Mutating a nanobody against a bacterial lipoprotein

The target was a lipoprotein from Alphaproteobacteria, or possibly one domain of it: MNNIVKFPVVLLFVLTGCTETSPEQLKEIYSVSRLSNGSYSAMIEVRENHASQQDKFSQSAFNEICGGPAAITSRTVSAPFNKQTTYTQRTWNPAVGQLVQTASFPVNTPHVRMTYGFECS

The starting nanobody, numbered sequentially along its chain, was: QVQLVESGGGLVQAGGSLRLSCAASGNLDDIIVMGWYRQTPGSQRELVATIRSEDSIDAGNTNYVDSVKGRFTISGDNAKNTVYLQMSSLKPEDTAVYYCNLMKPSPFGPDLIQYWGQGTQVTVSS

A model of the two together, with the target as the first chain:
């Protein structure tokens, strides 16, 4: 059985409401690891055209992970690479009273890997 | 936020033509797919046509439900942030509310964020 097991759990930031993503979800999204010197390593793959604005979201995520101010101590961005991402459409199905997957769209777009070091205060 | 506004619906005789338009506004970065769906009372909303917007290989590719192939054409005008559905050889079974759809990636995974217009009525009389 091939378990392409988990895409990272994703929360939508929607419209008029704010939905908070828990520190545990953020650690998974950023693949956070604690280093031997007590600092943290984080990594996320993002679309190339989103990379210039990613730091703002990353700073906020690291603050949430720390439960207080985080200091970004290093930042690297990889060369671009094409990544196939399969996006899913979900649609409300009244017969079963829930969202169901109705389509998927494999898409190849340029991505970069962003790697951060950070410390909690 | 994305706002979608459909126009171009109306009453038309069987065999006639209509062109639907969908104007998009708001944050239009990273659009994956736009499309047209339709719904009749008591039924699920069904896909009519899609056009891919972002793909290093397949951008601009279209897809159609079999029942409209050869009669409907989806197209886009990036300068106007508008998607069209040219509908020809219309049949009474094409009668429905037509909805524009725009899909963007979720910021953290494979799920799509969908935006819908309010819909435009198309009625094809026999």
């Amino acid at each position: 059985m091939n378990n392409i097991v988990k895409f990272p759990v994703v929360l939508l930031f929607v419209l008029t409401g704010c939905t908070e993503t828990s520190p545990e979800q953020l650690k998974e999204i950023y693949s956070v690891s604690r280093l031997s010197n007590g600092s943290y390593s984080a990594m996320i793959e993002v679309r190339e055209n989103h990379a210039s604005q990613q730091d703002k979201f990353s700073q906020s995520a690291f603050n949430e992970i720390c439960g207080g101010p985080a200091a970004i101590t290093s930042r690297t961005v990889s060369a671009p690479f094409n990544k196939q991402t399969t996006y899913t459409q979900r649609t409300w199905n009244p017969a079963v009273g829930q969202l169901v997957q109705t389509a998927s769209f494999p898409v190849n777009t340029p991505h970069v890997r962003m790697t951060y070091g950070f410390e909690c205060s | 936020q994305v706002q979608l506004v459909e126009s171009g619906g109306g009453l038309v005789q069987a065999g006639g033509s209509l062109r639907l338009s969908c104007a998009a506004s708001g944050n239009l970065d990273d659009i994956i797919v736009m499309g047209w769906y339709r719904q009749t009372p008591g039924s699920q909303r069904e896909l009519v046509a899609t056009i891919r917007s972002e793909d290093s290989i397949d951008a601009g590719n279209t897809n159609y439900v079999d029942s409209v192939k050869g009669r409907f054409t989806i197209s886009g005008d990036n300068a106007k942030n508008t998607v069209y559905l040219q509908m020809s050889s219309l049949k009474p079974e094409d009668t429905a509310v037509y909805y524009c759809n725009l899909m963007k990636p979720s910021p953290f995974g494979p799920d799509l964020i969908q935006y819908w217009g309010q819909g435009t009525q198309v009625t094809v009389s026999s």

All structures and binding effects described here were computed, and would need confirming by experiment.

Trial 1 made I113Y in the binder's CDR3 and, compared with the starting design, produced looser predicted binding. I113 had no consistent contact with the target, and the tyrosine variant could not be placed reliably, so the contacts offered no explanation. The starting design remained the template, the design on which the next mutation was made.

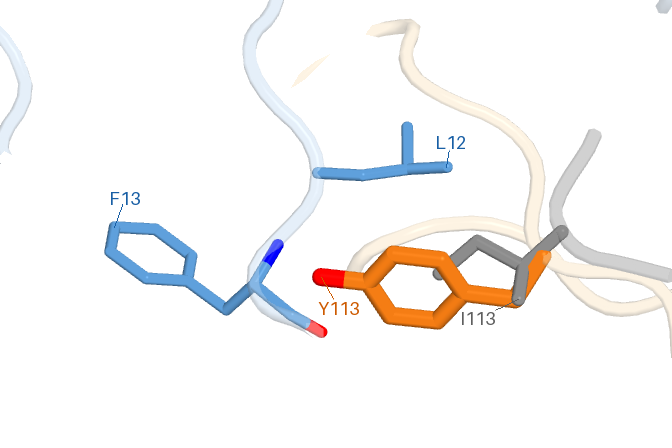
I113Y overlaid on the earlier pose near target L12 and F13, with the old side chain gray, the new one orange and target residues blue. In every panel, a dashed line is a polar contact in that particular model; some don't hold up in repeat predictions, and the text doesn't count them.

Trial 2 combined S56Q in CDR2 with F108W in CDR3, and the modelled interface was plausibly as stable as before. Binder S56 had hydrogen-bonded to the backbone of target N108, while binder F108 had only grazed target V10. The variant's pose was uncertain, and two harmless mutations could not be told apart from two that cancelled out. Neither was kept.

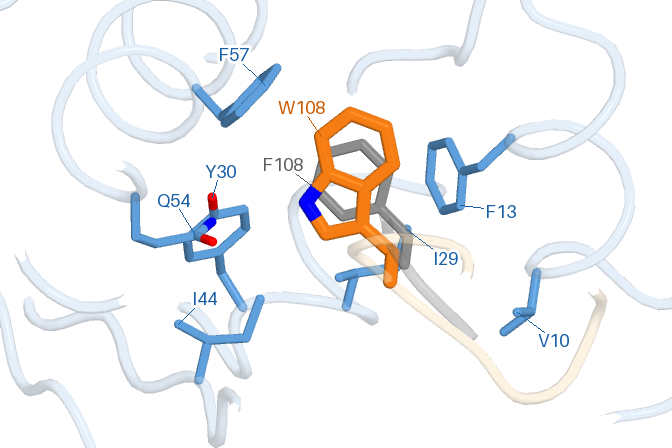
F108W with target residues including V10, F13, I29 and Y30.

In trial 3, S56T lowered predicted binding. No dependable pose showed what became of the serine's hydrogen bonds to target N108. Threonine keeps the hydroxyl but branches right beside the backbone, which may have disturbed that close pairing of chains in a way the glutamine tried earlier need not have. Serine stayed.

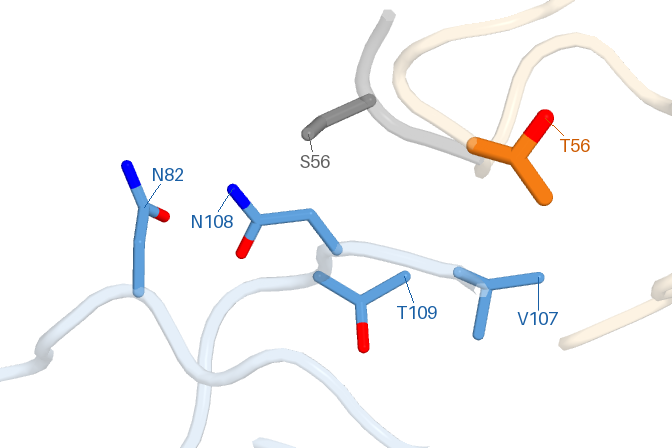
S56T with target N82, V107, N108 and T109.

Incorporating P105I into CDR3 in trial 4 was predicted to reduce affinity. The proline had rested against target R47 and Y87, and the isoleucine variant had no well-defined pose. Proline both offers a compact nonpolar surface and restricts the backbone, so isoleucine may have supplied the first property while giving up the second. The template was unchanged.

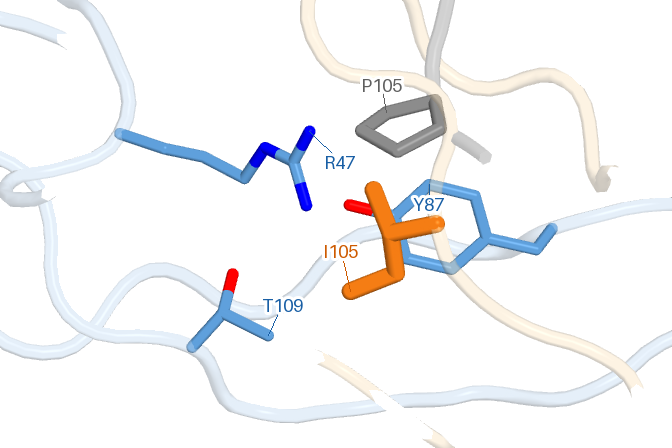
P105I with target R47, Y87 and T109.

Trial 5 introduced Q114N in CDR3, and one would expect this variant to bind more tightly than the template. The glutamine had lain against target Q89, hydrogen-bonding to it and to the backbone of target R90. Asparagine, one carbon shorter, kept only the bond to Q89, and the binder shifted. Its framework residue Q44 gained hydrogen bonds to target T91 and the V100 backbone and settled against N93. In CDR2, E54 lost its salt bridge to target R47 and its contact with T109, and D55 left target V107. The benefit thus seemed to come from reseating the whole binder. Q114N entered the template.

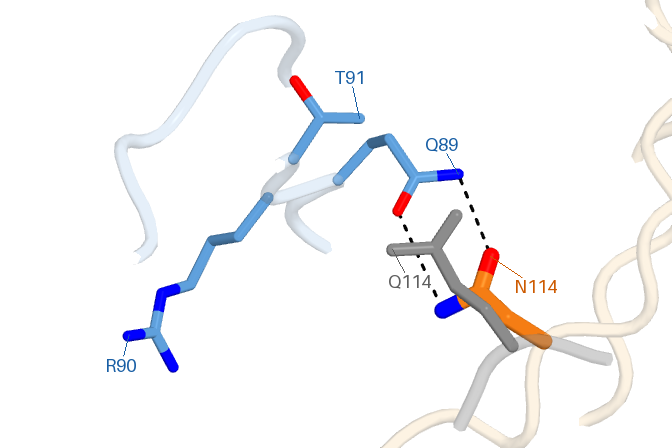
Q114N with target Q89, R90 and T91.

Trial 6, P110T in CDR3, was computed to be affinity-neutral. The proline had brushed target T85 and Y87, and threonine made similarly light contact along the strand from T85 to T88. Elsewhere, binder F108 gained contact with target I29, while binder D58 lost a hydrogen bond to the target N108 backbone. Position 110 appeared tolerant, but the mutation was not adopted.

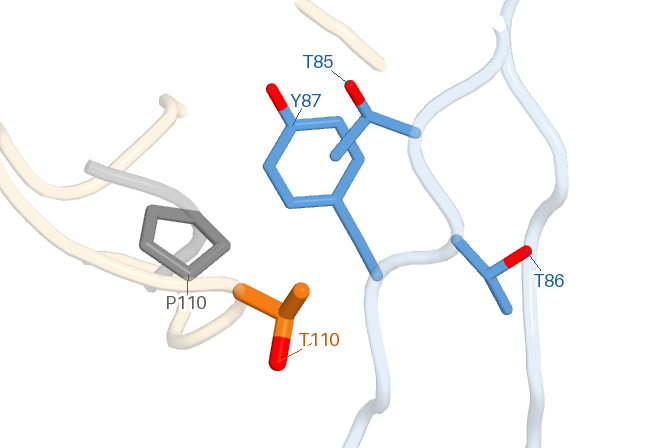
P110T with target T85, T86 and Y87.

Trial 7 placed S106D in CDR3 and produced much looser predicted binding than the template. The serine had only skimmed target H50, and the variant gave no trustworthy pose. So slight a contact could hardly account for the loss, although a larger, charged side chain may have been hard to accommodate at this point in the loop. It was discarded.

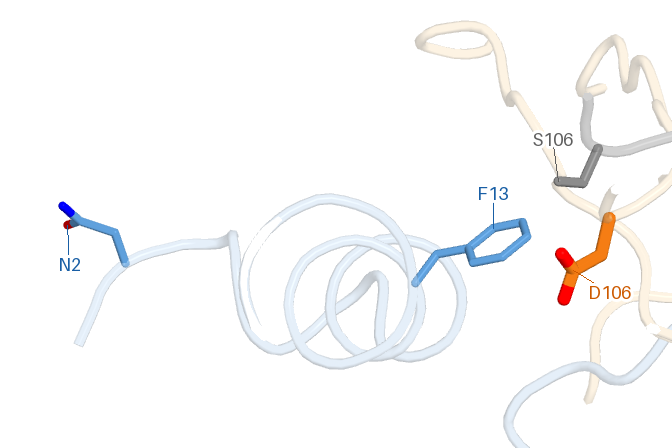
S106D with target N2 and F13.

After D111Y in trial 8, the modelled interface was plausibly far less stable. This CDR3 aspartate had formed a salt bridge with target R90 in the starting design, but in the current template it merely grazed target Y87. Loss of that bridge was therefore not the explanation, and the tyrosine variant's uncertain placement supplied no other. Aspartate was retained.

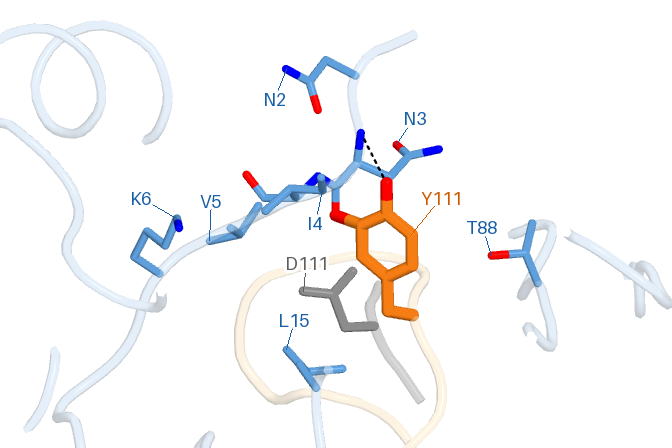
D111Y with target N2 through K6, L15 and T88.

In trial 9, S106G and P110M together raised predicted binding. Glycine gave up the serine's faint contact with target H50, and methionine only brushed target K6 and Y87, where proline had brushed T85 and Y87. The gains lay between the two sites: the backbone of binder P107 hydrogen-bonded to target Q54, and binder F108 nestled against the helical target residues L26 and I29. Adding a glycine and removing a proline both free the backbone, which may have let the loop reach this surface. Neither mutation could be credited alone, and both were carried forward.

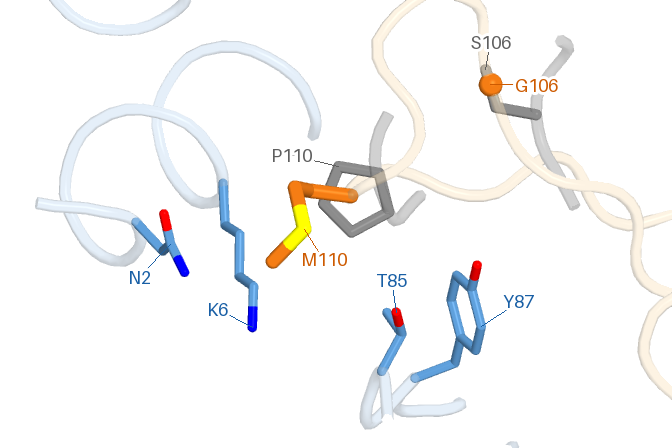
P110M and S106G with target N2, K6, T85 and Y87.

Incorporating I31Y into CDR1 in trial 10 was predicted to reduce affinity sharply. The isoleucine had made only marginal contact with target R47, and the variant could not be positioned with confidence. A bulky ring might have upset the loop that presents binder D30 and I32 to the target, but the contacts did not establish this. The template stood.

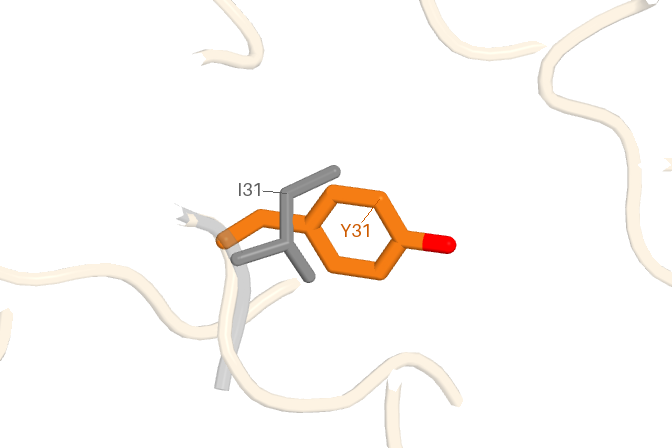
I31Y overlaid on the earlier pose, with no target residue near enough to draw.

Trial 11 paired I31L in CDR1 with L112Y in CDR3, and one would expect this variant to bind far more weakly than the template. Binder I31 had been at the fringe of target R47, whereas L112 had pressed against the ring of target Y87. Tyrosine at 112 added bulk and a polar hydroxyl to a nonpolar contact, making it a reasonable suspect. With no reliable pose and two simultaneous mutations, however, the cause remained open. Both were dropped.

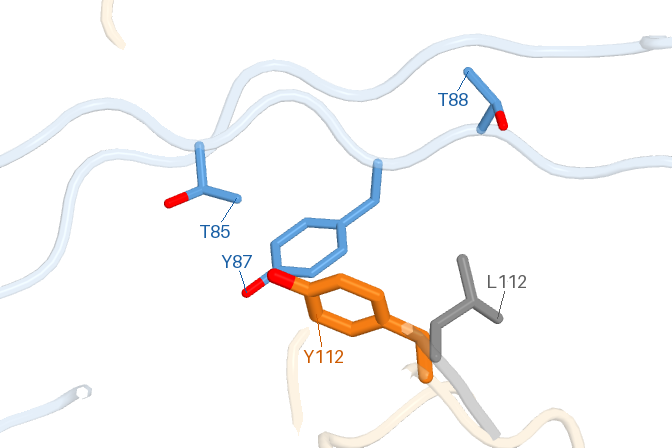
L112Y overlaid on the earlier pose beside target T85, Y87 and T88.

Trial 12, R52Y in CDR2, was computed to be affinity-enhancing. The arginine had lain along target V107 and hydrogen-bonded to the backbone of target P106. Tyrosine instead met target F105, a strand residue already contacted by the binder in the starting design. An aromatic ring probably suited this hydrophobic patch better than a flexible, charged side chain. Binder F108 also gained contact with target F13, while binder I57 left target N82. R52Y joined the template.

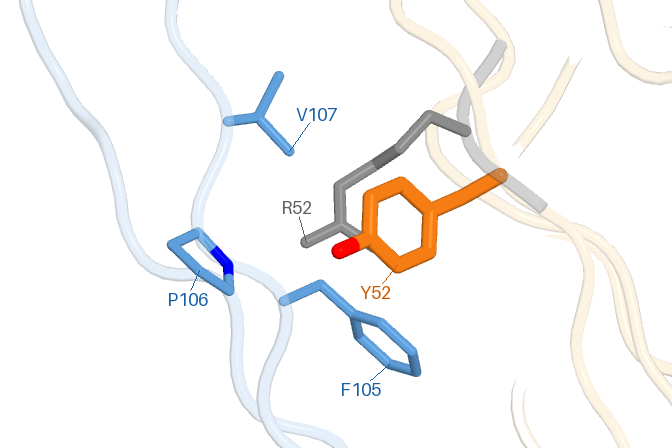
R52Y with target F105, P106 and V107.

Trial 13 changed the CDR3 neighbours together, D111S and L112R, and produced much looser predicted binding. In the template, D111 now lay against target F13 and L112 against target Y87. The variant had no convincing pose. The pair removed a negative charge and put a positive one where a hydrophobic side chain had been, and either could have been costly. Neither was carried forward.

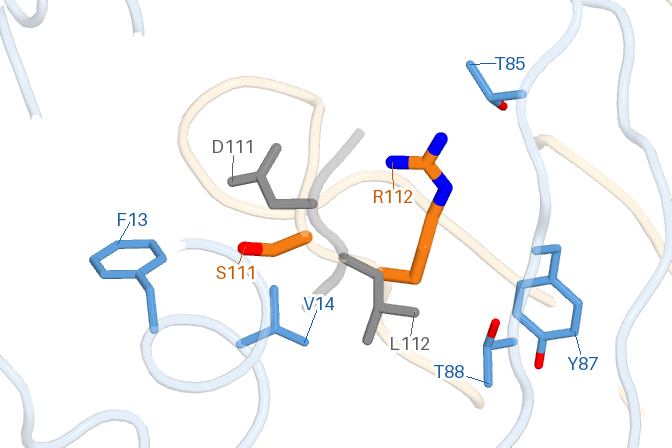
L112R and D111S with target F13, V14, T85, Y87 and T88.

With F108K in trial 14, the modelled interface was plausibly far less stable. By now this CDR3 phenylalanine sat among target F13, L26, I29 and Y30, whereas lysine found no lasting partner. The binder shifted, gaining backbone hydrogen bonds from M110 and L112 to target T88 and a salt bridge from D111 to target R90. Meanwhile its framework lost the contact of Y37 with target Q89 and the hydrogen bonds of Q44 to target T91. The new polar bonds apparently could not repay the loss of a hydrophobic anchor and the framework's hold. Phenylalanine stayed.

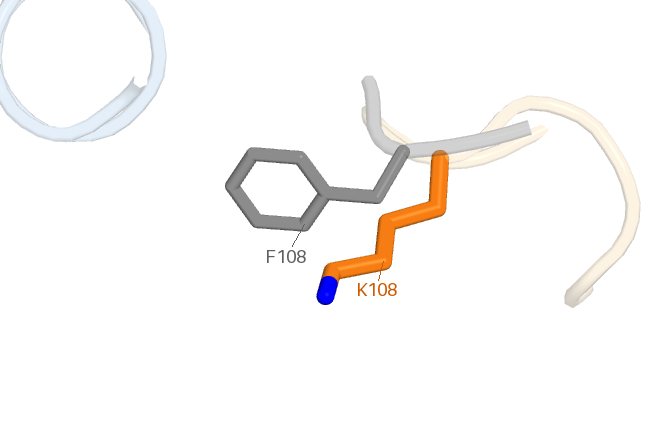
F108K with the earlier binder overlaid on the new pose and no target residue near enough to draw.

In trial 15, G109F in CDR3 lowered predicted binding. The glycine had lain lightly against target E45, T85 and Y87, while phenylalanine only grazed target Q54. The binder also lost the D30 salt bridge to target R47, the P107 backbone bond to target Q54 and the D111 contact with target F13. The loop probably needed glycine's small size or flexibility here, and glycine was kept.

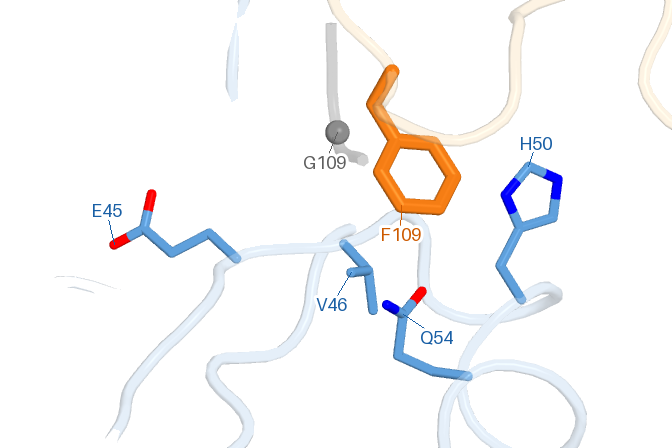
G109F with target E45, V46, H50 and Q54.

Incorporating L112I into CDR3 in trial 16 was predicted to boost affinity greatly. Isoleucine leaned on target Y87 just as leucine had. Elsewhere, binder Y37 gained contact with target T102, and binder F108 lost target F13. These modest changes did not fully explain so large an effect. Isoleucine has leucine's size but branches nearer the backbone and favors extended conformations, so it may have steadied the loop beside the target strand. L112I became part of the template.

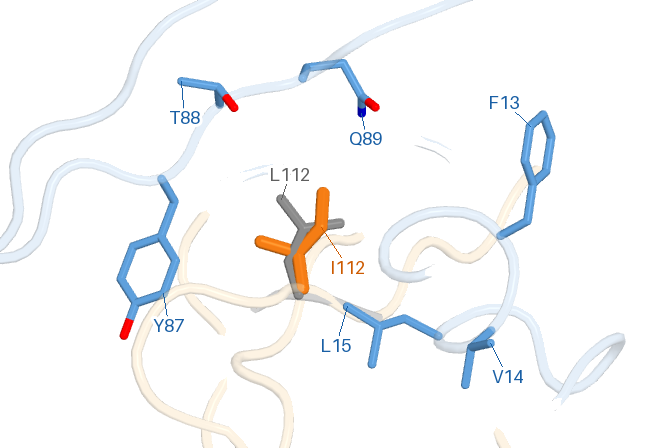
L112I with target residues including Y87, T88 and Q89.

Trial 17 revisited that position with I112F, and one would expect this variant to bind more weakly than the template. Phenylalanine reached beyond target Y87 to T88 and Q89, but binder M103 lost target Q89 and binder P105 lost target Y87. The larger ring seemed to gain its contacts by displacing its neighbours. Together with the tyrosine and arginine variants, each confounded by a second mutation, this suggested a site suited to a compact aliphatic side chain. Isoleucine remained.

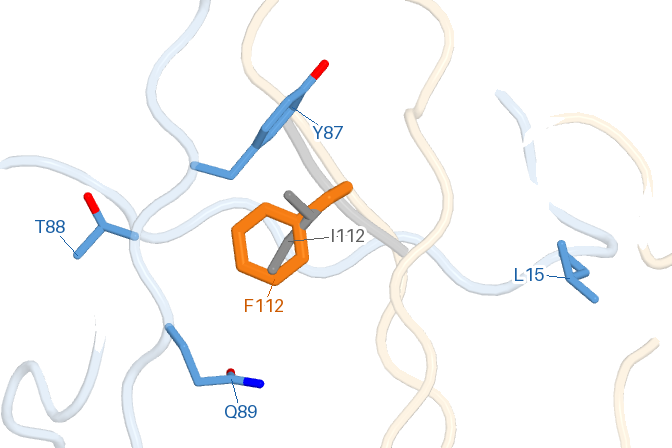
I112F with target L15, Y87, T88 and Q89.

Trial 18, F108Y in CDR3, was computed to be affinity-reducing. Tyrosine met the same target residues as phenylalanine, L26, I29 and Y30, while binder Y37 lost its contact with target T102. The added hydroxyl may have been unwelcome on this largely nonpolar surface, in keeping with the greater predicted penalty for lysine. Tryptophan had been tried only alongside another mutation, before the loop engaged this patch. The template kept phenylalanine.

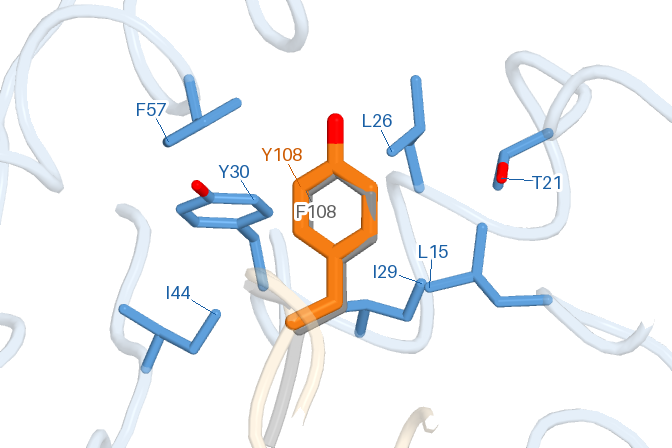
F108Y with target residues including L26, I29, Y30 and F57.

The best design overall came from trial 16 and carried R52Y, S106G, P110M, L112I and Q114N. It had a confidently modelled interface and was predicted to bind far better than the starting nanobody.

Its sequence was: QVQLVESGGGLVQAGGSLRLSCAASGNLDDIIVMGWYRQTPGSQRELVATIYSEDSIDAGNTNYVDSVKGRFTISGDNAKNTVYLQMSSLKPEDTAVYYCNLMKPGPFGMDIINYWGQGTQVTVSS

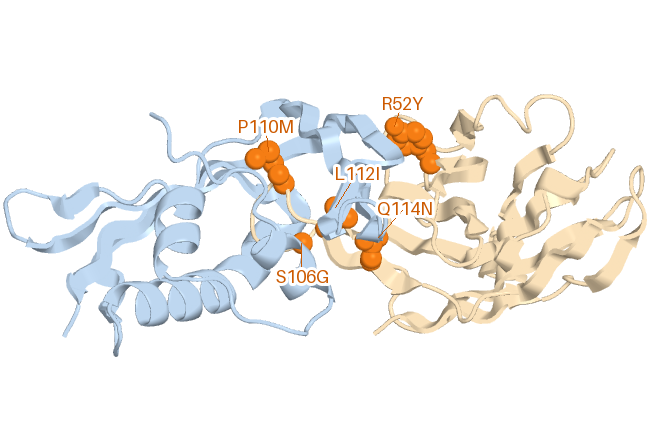
The whole final complex, with the target pale blue, the binder pale orange and side chains that differ from the start shown as orange spheres.

The predictions favored a binder that covered the target's exposed strands with well-fitted nonpolar side chains. Target Y87 was met by binder I32, P105 and I112, with proline preferred to isoleucine at 105 and isoleucine the best residue tried at 112. Target F105 was covered by binder V33, T50, M103 and an aromatic Y52, which in the final model also reached target V107 and hydrogen-bonded to the P106 backbone. On the helical surface, target L26, I29 and Y30 favored a plain phenylalanine at binder 108, presented by a loop containing G106, G109 and M110.

Polar contacts completed the modelled interface. Target Q89 took hydrogen bonds from binder N101 and N114, where the shorter amide was preferred. Binder D30 paired with target R47, N49 and H50, the P107 backbone with target Q54, and framework Q44 with target T91, N93 and V100.

The predictions argued against charge or a hydroxyl at binder 108, an aromatic ring at 109 or 112, aspartate at 106, threonine at 56, and tyrosine at 31, 111 or 113, although the reasons at 31, 56, 106, 111 and 113 stayed uncertain. Above all, they favored side chains that let neighbouring residues stay seated over those that simply touched more of the target.